# Side-chain swaps in a minibinder against ribosomal protein bL21

The starting design was a 75-residue minibinder that laid two helices across the strands of bL21, a protein of the bacterial large ribosomal subunit. All structures and outcomes here were computed, and none was tested experimentally.

Target sequence: MAYAIIKTGGRQFRVAEGDTIDVDLVDIDPGKTATFADVLMFADGKDVTHGNPLISGAKVTAEVLEQRKDKKVIAFKYKRRKGYHRTVGHRRKLTRVKIKNISVGAKKAAPKKTDE

Starting design: QPKYEIDDLAFTFRVLWEDFEGSSRAMRRILKIFYESGISTRFLRRMYRVLERQGYRFPGFTKEEFFEVLEELEQ

Predicted complex (target, then binder):
């Protein structure tokens, strides 16, 4: 079963077509398509392509299902540093997406006859 | 602009380690894949240290064997 590792919002996600995931906010309306070009790795059974740092020409497309807010995130492990000026307790804004297609485009395969 | 980080390598390595059933053969295959993708053995050694810091263990495959595979790839 083929899958990819993408990086978005500073996080890595293992994704396959048909998966639903929550990513950091993507400014795309529900019903529209989001594109993730930061693909770290692609695997299809024994065929693995790892980026250096990213796979050139690869992308993952996903349908935006909803824009949502997570529950308040309170890091209640005691903080080691103070002087934070950021508001704590805001909900993270998340975008729920369903993975449509994983494309690795620029693989070893030679270009077909794009044009003559 | 996303940047290439050692934590990204550690994440993809862990995913492949599990996908390949976490065997001695899996370790060699993963390291060869990473090396042939252009990832230097310097980065792979640093990646191993990140995995250790995260508490990951690789049953049946020692740290010495990990580094021996890297030396073989450098030949």
């Amino acid at each position: 079963m083929a899958y990819a590792i993408i990086k978005t919002g500073g996080r890595q996600f293992r994704v396959a077509e048909g998966d639903t995931i929550d990513v950091d906010l993507v400014d795309i309306d529900p019903g529209k398509t989001a594109t993730f070009a930061d693909v770290l790795m692609f695997a299809d059974g024994k065929d693995v392509t790892h980026g250096n740092p990213l796979i050139s020409g690869a992308k993952v497309t996903a349908e935006v299902l909803e824009q949502r807010k997570d529950k308040k995130v309170i890091a209640f492990k005691y903080k080691r540093r103070k002087g934070y000026h950021r508001t704590v307790g805001h909900r993270r804004k998340l975008t729920r997406v369903k993975i449509k297609n994983i494309s690795v485009g620029a693989k070893k395969a030679a270009p077909k006859k794009t044009d003559e | 602009q996303p940047k290439y980080e050692i934590d990204d390598l550690a994440f993809t390595f862990r995913v492949l380690w599990e996908d390949f059933e976490g065997s001695s053969r899996a370790m060699r295959r993963i390291l060869k894949i990473f090396y042939e993708s252009g990832i230097s053995t310097r980065f792979l050694r640093r990646m191993y240290r990140v995995l250790e810091r995260q508490g990951y263990r690789f049953p049946g495959f020692t740290k010495e064997e990990f580094f021996e595979v890297l030396e073989e790839l450098e030949q």

On binder helix 1, E5 and D8 formed salt bridges with target K7, and Y4 rested on target P53. Binder F11, T12, V15, L16 and F20 covered a largely nonpolar surface including target I5, L40, M41 and V48, while T12 and D19 hydrogen-bonded to target H50 and Y3, respectively. From helix 2 and the following loop, I33 met target V48, and F34, S37 and I39 gathered around target H50.

Each round applied swaps to the template, the best design so far, and was judged against it.

## Round 1

After D8->E + F20->I + I33->T, predicted affinity was much lower. Binder D8 had engaged target K7, Q12 and L40, while F20 and I33 had covered target V48. The variant could not be placed reliably, so its contacts were unknown, and the template stayed.

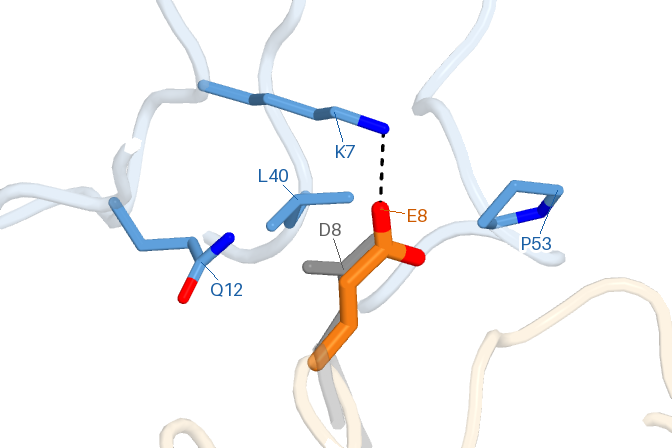
Binder D8->E beside target K7, Q12, L40 and P53, with the old side chain gray, the new one orange and target residues blue. The close-ups each come from a single predicted structure, whose polar contacts are dashed; only those that persist from model to model count as bonds in the text.

## Round 2

Under T12->M + V15->T + P59->N, the modelled interaction was disfavoured. Binder M12 still touched target I5, M41 and H50, but gave up target L40 and the hydrogen bond to H50. Binder T15 added target R14 yet brought a hydroxyl to the nonpolar patch at target I5, a possible cost. Binder position 59 made no lasting contact.

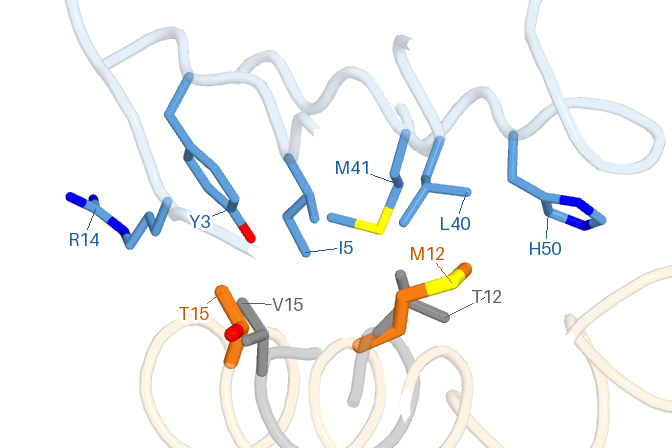
Binder T12->M + V15->T with target Y3, I5, R14, L40, M41 and H50.

## Round 3

With L9->K + F20->T + F34->Y, the design was predicted to bind far less readily. Binder L9 had only grazed target H50, whereas K9 hydrogen-bonded to the backbone of target G51. However, the small T20 no longer reached target V48, and the binder shifted. Y34 stayed on target H50, but binder T12 and I39 left it.

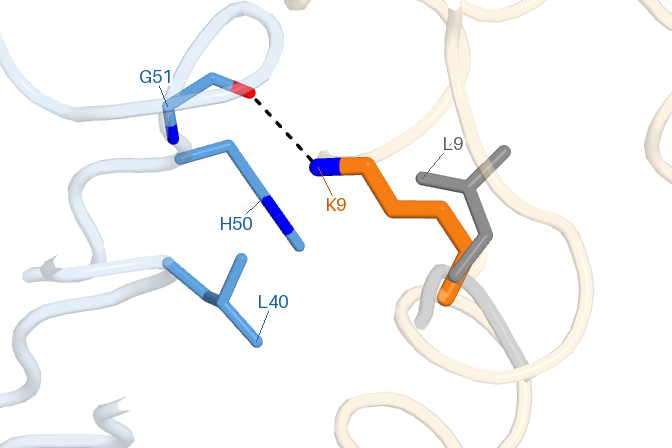
Binder L9->K with target L40, H50 and G51.

## Round 4

For L16->E + D19->A + F34->Y, predicted binding deteriorated sharply, and no dependable pose emerged. Binder L16 had lain on target M41 and V48, where a carboxylate would probably be costly to bury. Alanine also could not reproduce the hydrogen bond from binder D19 to target Y3.

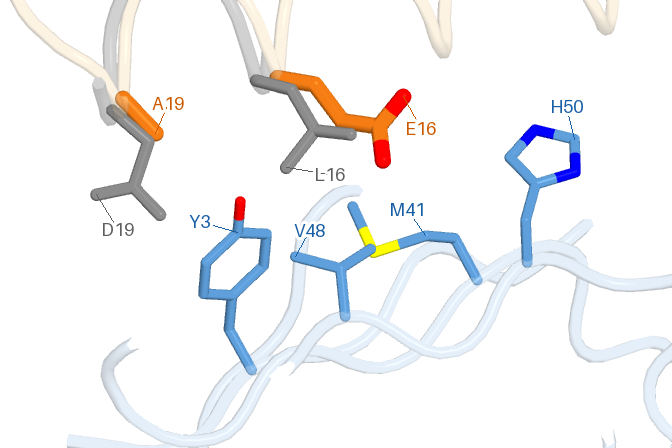
Binder L16->E + D19->A with target Y3, M41, V48 and H50.

## Round 5

P2->H + D19->L + F34->T was strongly unfavourable for computed binding, and the binder's placement became uncertain. Binder P2 had made no stable contact. The likelier causes were the loss of a hydrogen-bond partner for target Y3 and of a large side chain against target H50.

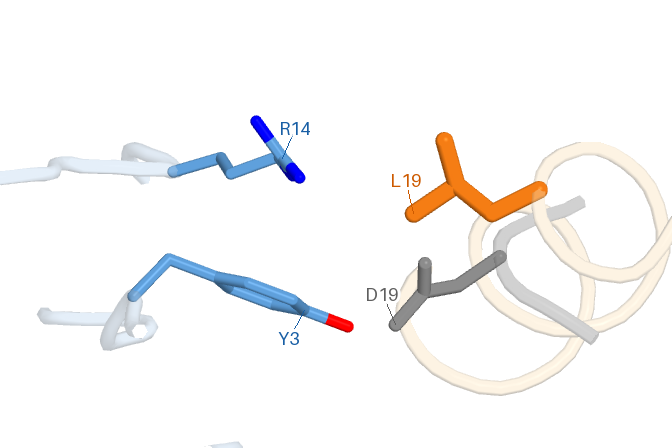
Binder D19->L, overlaid on the template's pose, with target Y3 and R14.

## Round 6

With the binder carrying P2->K + Y4->L + F11->W, predicted affinity held roughly steady. Binder L4 kept tyrosine's contact with target P53, and K2 brushed target P53 and L54. The larger W11 retained target I5 and Q12 and extended to F13 and R14. The site apparently had room for a bigger ring, but without a net gain the swaps were not kept.

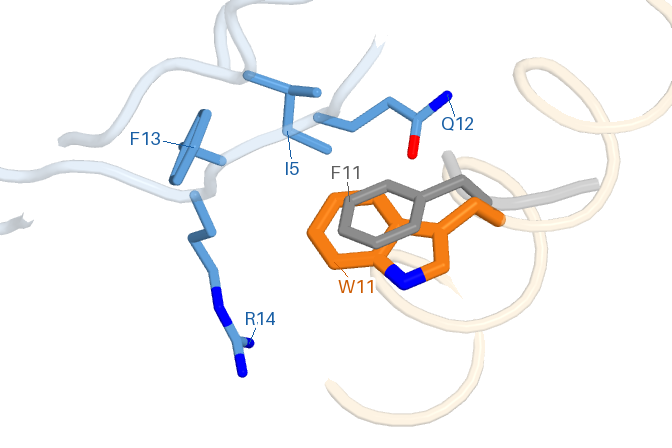
Binder F11->W with target I5, Q12, F13 and R14.

## Round 7

After D8->G + F11->W + F34->Y, expected affinity was much lower. Glycine lost aspartate's salt bridge to target K7, hydrogen bond to Q12 and packing against L40, and may also have loosened the helix. Binder W11 added target F13, and Y34 remained on target H50. Since W11 had been tolerated in round 6, suspicion fell on the other two swaps.

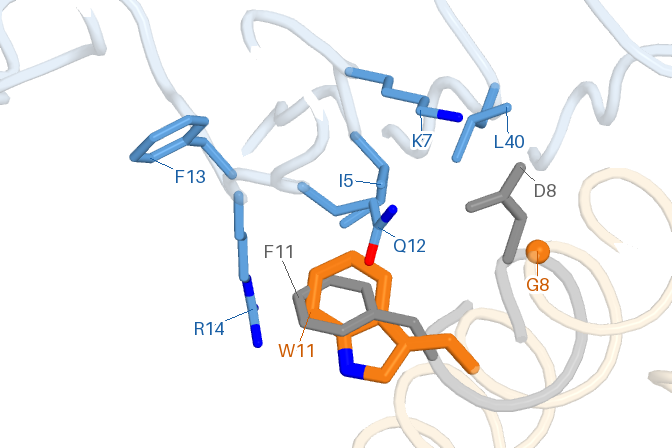
Binder D8->G + F11->W with target I5, K7, Q12, F13, R14 and L40.

## Round 8

Under K3->H + L16->R + D19->S, the modelled interaction was heavily disfavoured, with no trustworthy pose. Binder K3 had lain outside the interface. Arginine, like glutamate earlier, put a charge where leucine had met target M41 and V48, although both rounds also removed binder D19, the partner of target Y3.

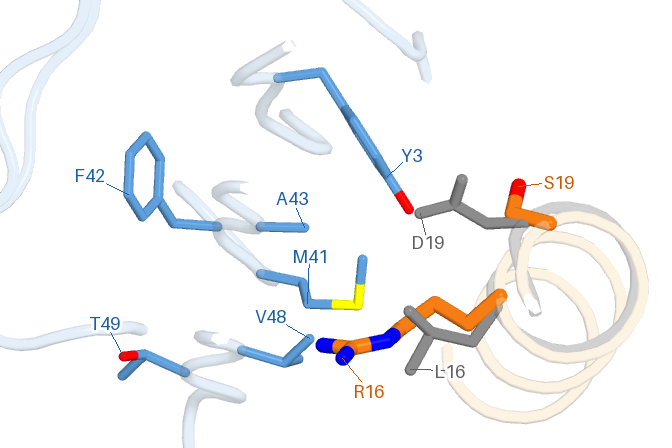
Binder L16->R + D19->S, overlaid on the template's pose, with target Y3, M41, V48 and their neighbours.

## Round 9

With L9->Y + F20->L + S37->T, the design was predicted to bind less readily. Binder Y9 leaned on target H50 more fully than leucine had, but T37 moved to target N52, and binder T12 and I39 also lost the histidine. L20 gave up target V48 and only skimmed K46, suggesting that nonpolar character alone did not replace phenylalanine's reach.

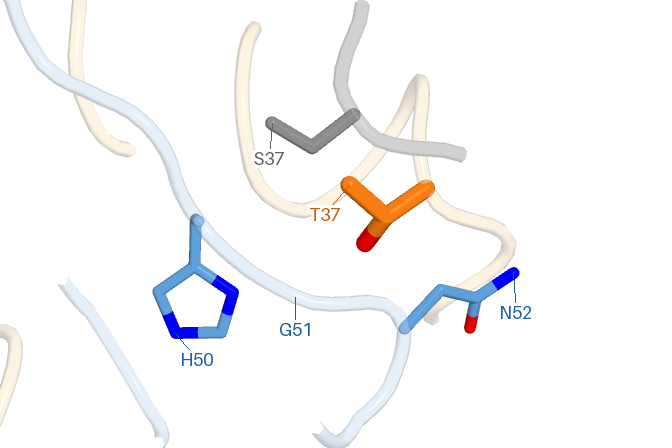
Binder S37->T with target H50, G51 and N52.

## Round 10

For D7->E + R29->V + F34->L, computed binding deteriorated. Binder position 7 remained marginal to target Q12, and V29 lost arginine's faint contact with target K46. L34 still met target H50, but the hydrogen bond from binder T12 to that histidine disappeared. These modest changes did not single out a cause.

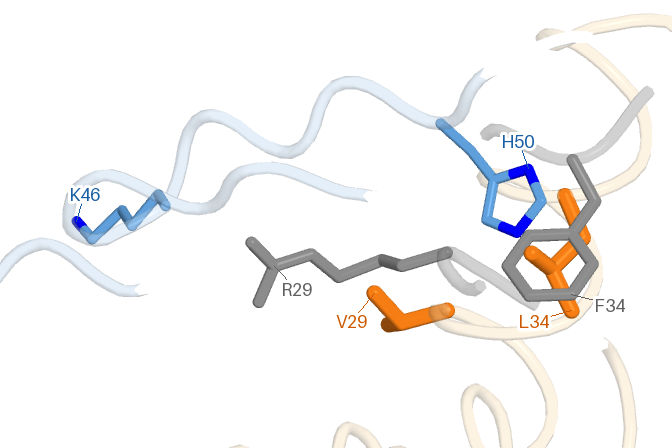
Binder R29->V + F34->L with target K46 and H50.

## Round 11

E5->F + F20->V + I33->M was strongly unfavourable for predicted binding. Binder F5 could not keep the salt bridge to target K7, and V20 fell short of target V48. M33 spanned target V48 and H50, while binder T12 and I39 lost the histidine. The added reach apparently did not offset the losses.

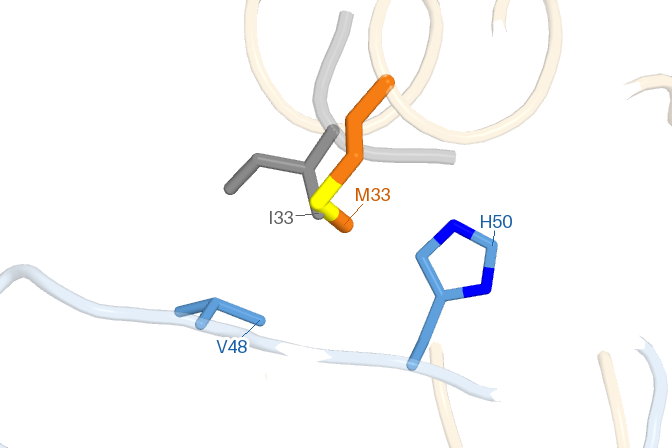
Binder I33->M with target V48 and H50.

## Round 12

With the binder carrying D8->L + D19->L + S37->L, expected affinity fell steeply, and no reliable arrangement was found. The replaced residues had faced target K7 and Q12, Y3, and H50, respectively. Leucine offered these polar groups neither charge nor hydrogen bonds, a plausible reason for the drop.

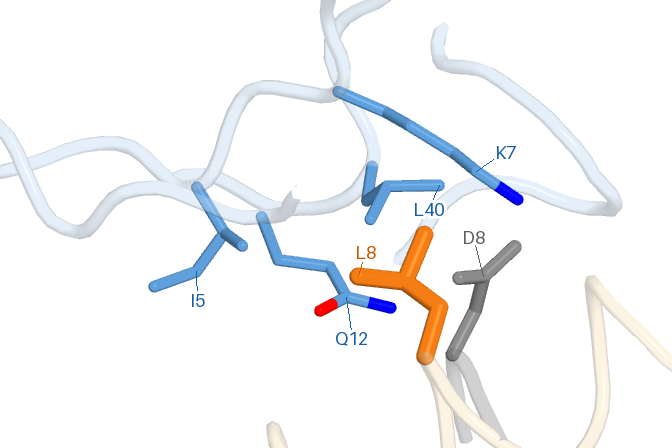
Binder D8->L, overlaid on the template's pose, with target I5, K7, Q12 and L40.

## Round 13

After L16->I + R29->K + I33->L, predicted affinity was much lower. Binder I16 kept target M41 but lost V48, and K29 lacked arginine's light touch on target K46. L33 kept target V48 and added H50, from which binder T12 and I39 withdrew. All three swaps preserved chemical class, so side-chain shape probably mattered.

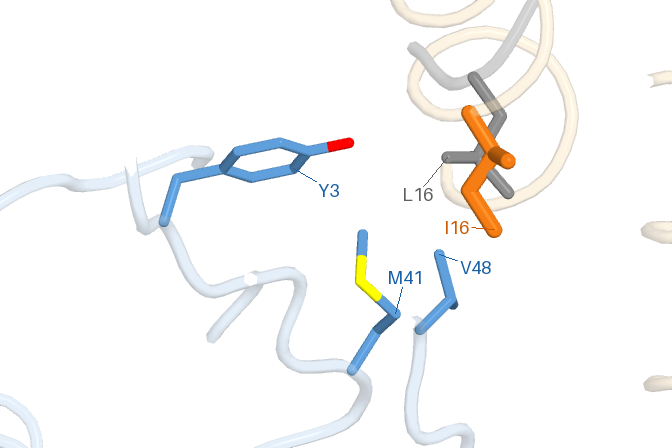
Binder L16->I with target Y3, M41 and V48.

## Round 14

Under Y4->E + F34->M + P59->E, the modelled interaction was favoured, and the variant became the template. Binder E4 exchanged tyrosine's packing on target P53 for a salt bridge with target K7, while binder E5 took up the proline contact. M34 stayed against target H50, binder I39 moved from that histidine to target N52, and E59 made no lasting contact. The new charge pair was a plausible source of the gain, though it was not tested alone.

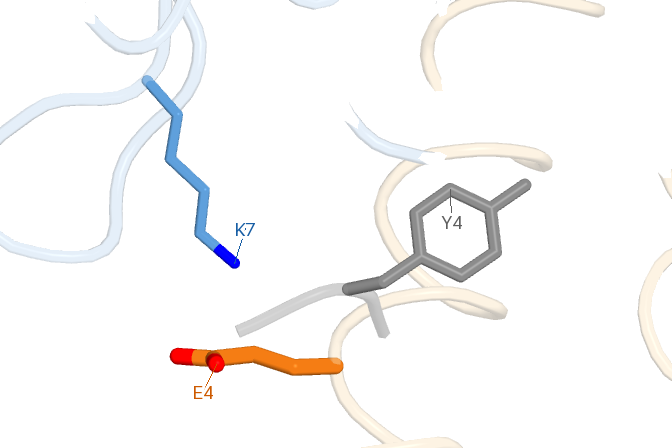
Binder Y4->E with target K7, the old binder overlaid on the new pose.

## Round 15

With E5->R + F11->L + I39->S, the design was predicted to bind far less readily than the new template. Binder R5 traded target P53 for a hydrogen bond to N52, which S39 now scarcely reached. L11 kept target Q12 but lost I5, and binder T12 lost that contact too. Uncovering this isoleucine and adding positive charge near target K7 may both have hurt.

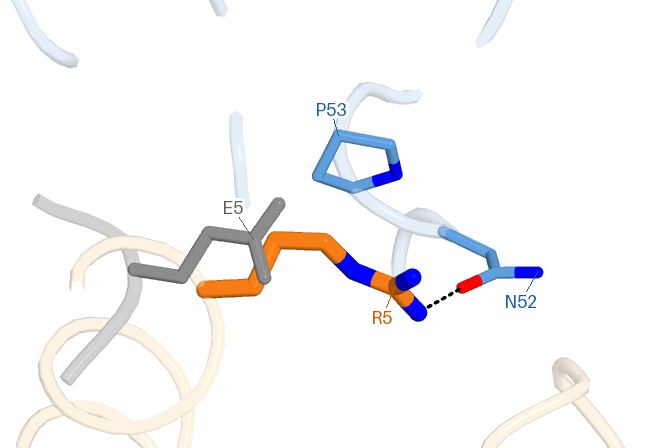
Binder E5->R with target N52 and P53.

## Round 16

For L16->I + F20->Y + M34->S, computed binding deteriorated sharply. Binder I16 and Y20 both lost target V48, with Y20 hydrogen-bonding to the backbone of target G45 instead. The short S34 hardly reached target H50. New polar contacts, including a salt bridge from binder D19 to target R14, seemed a poor exchange for the lost packing.

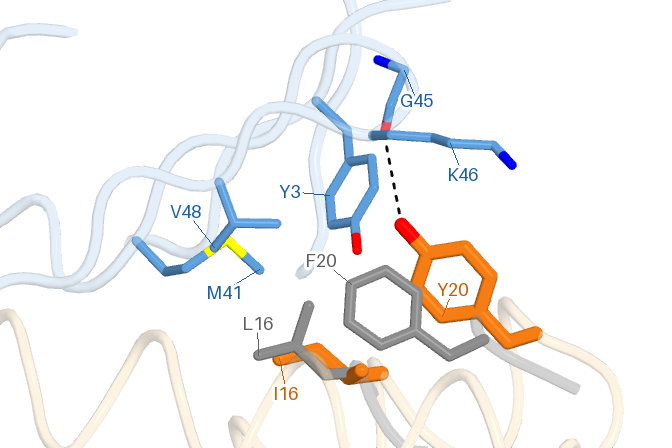
Binder L16->I + F20->Y with target Y3, M41, G45, K46 and V48.

## Round 17

E4->A + F20->I + I33->F was strongly unfavourable for predicted binding. Binder A4 touched target P53 in place of the salt bridge to K7, and I20 lost target V48. The bulkier F33 covered target V48 and H50, but binder R29 lost a hydrogen bond to the backbone of target K46. Any of these changes could have contributed.

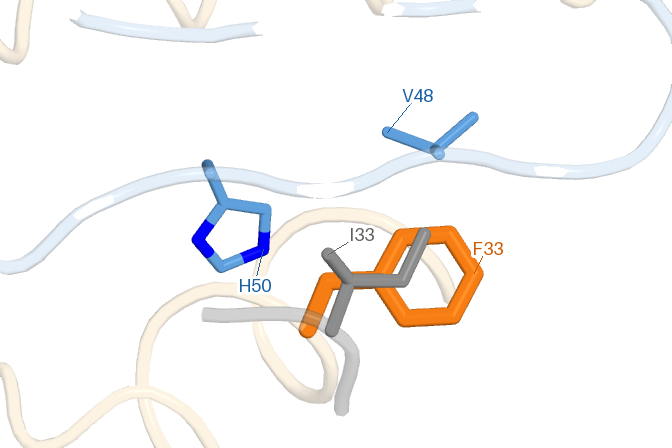
Binder I33->F with target V48 and H50.

## Round 18

With the binder carrying E4->D + D19->E + I33->K, expected affinity fell steeply. The shorter D4 did not reach target K7, and the longer E19 touched target Y3 without hydrogen-bonding, suggesting that each site suited a particular acid length. Binder K33 kept contact with target V48 but brought a charge to a nonpolar spot.

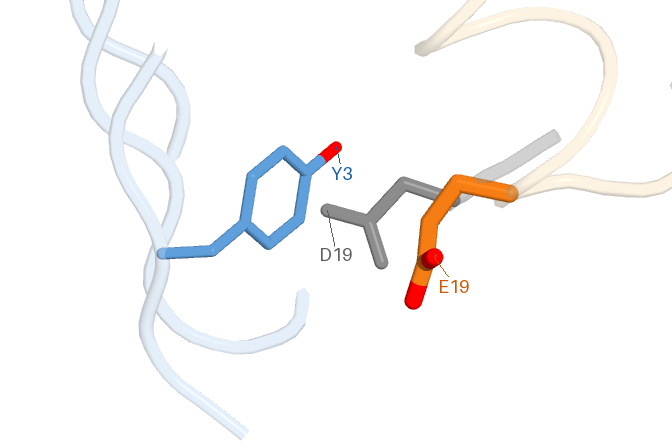
Binder D19->E with target Y3, the old binder overlaid on the new pose.

## Round 19

After Q1->G + W17->Y + I39->A, predicted affinity was higher, and the swaps were kept. Binder positions 1 and 17 had no stable target contact before or after, and A39 retained only a trace of isoleucine's contact with target N52. Nearby, binder S37 hydrogen-bonded to the side chain of target H50 instead of its backbone, and binder T12 gave up its own bond to that histidine. Binder I33 gained target H50, and F11 gained target F13. The smaller alanine may have let helix 2 settle differently, but the contacts did not establish which swap helped.

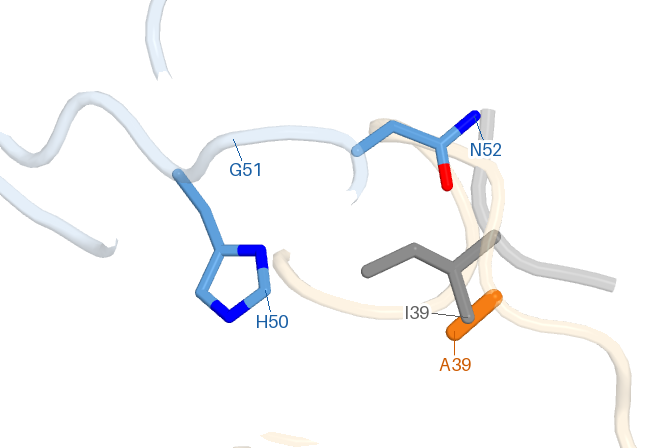
Binder I39->A with target H50, G51 and N52.

## The final design

The best design came from round 19 and carried Q1->G + Y4->E + W17->Y + F34->M + I39->A + P59->E. It was predicted to bind far better than the start, and its interface was modelled with confidence.

Final sequence: GPKEEIDDLAFTFRVLYEDFEGSSRAMRRILKIMYESGASTRFLRRMYRVLERQGYRFEGFTKEEFFEVLEELEQ

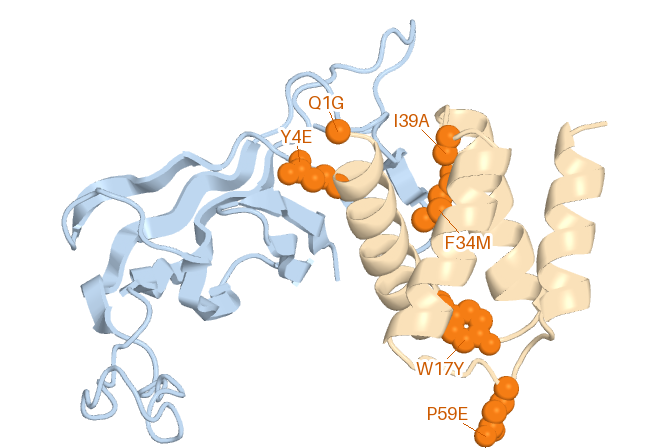
The final complex, with the target pale blue, the binder pale orange and side chains that differ from the start as orange spheres.

## What this target wants from a binder

Because swaps always came in groups, the preferences at single positions were inferred. The predictions favoured a nonpolar stripe on binder helix 1 with acids at both ends. At one end, E4 and D8 paired with target K7, and D8 also bonded to target Q12. At the other, D19 bonded to target Y3. Between them, an aromatic residue at position 11 and the compact T12 and V15 covered target I5, L16 bridged target M41 and V48, and F20 reached target V48.

On helix 2, the predictions favoured nonpolar I33 and M34 and a small hydrogen-bonding S37 around target H50, with R29 reaching the backbone of target K46. Neither a large residue at binder position 39 nor a hydrogen bond from T12 to the histidine was required.

They argued against charge at binder positions 16 and 33, removing or resizing the acids at 4, 8 and 19, small polar residues at 34, and replacements for L16 or F20 that left target V48 uncovered.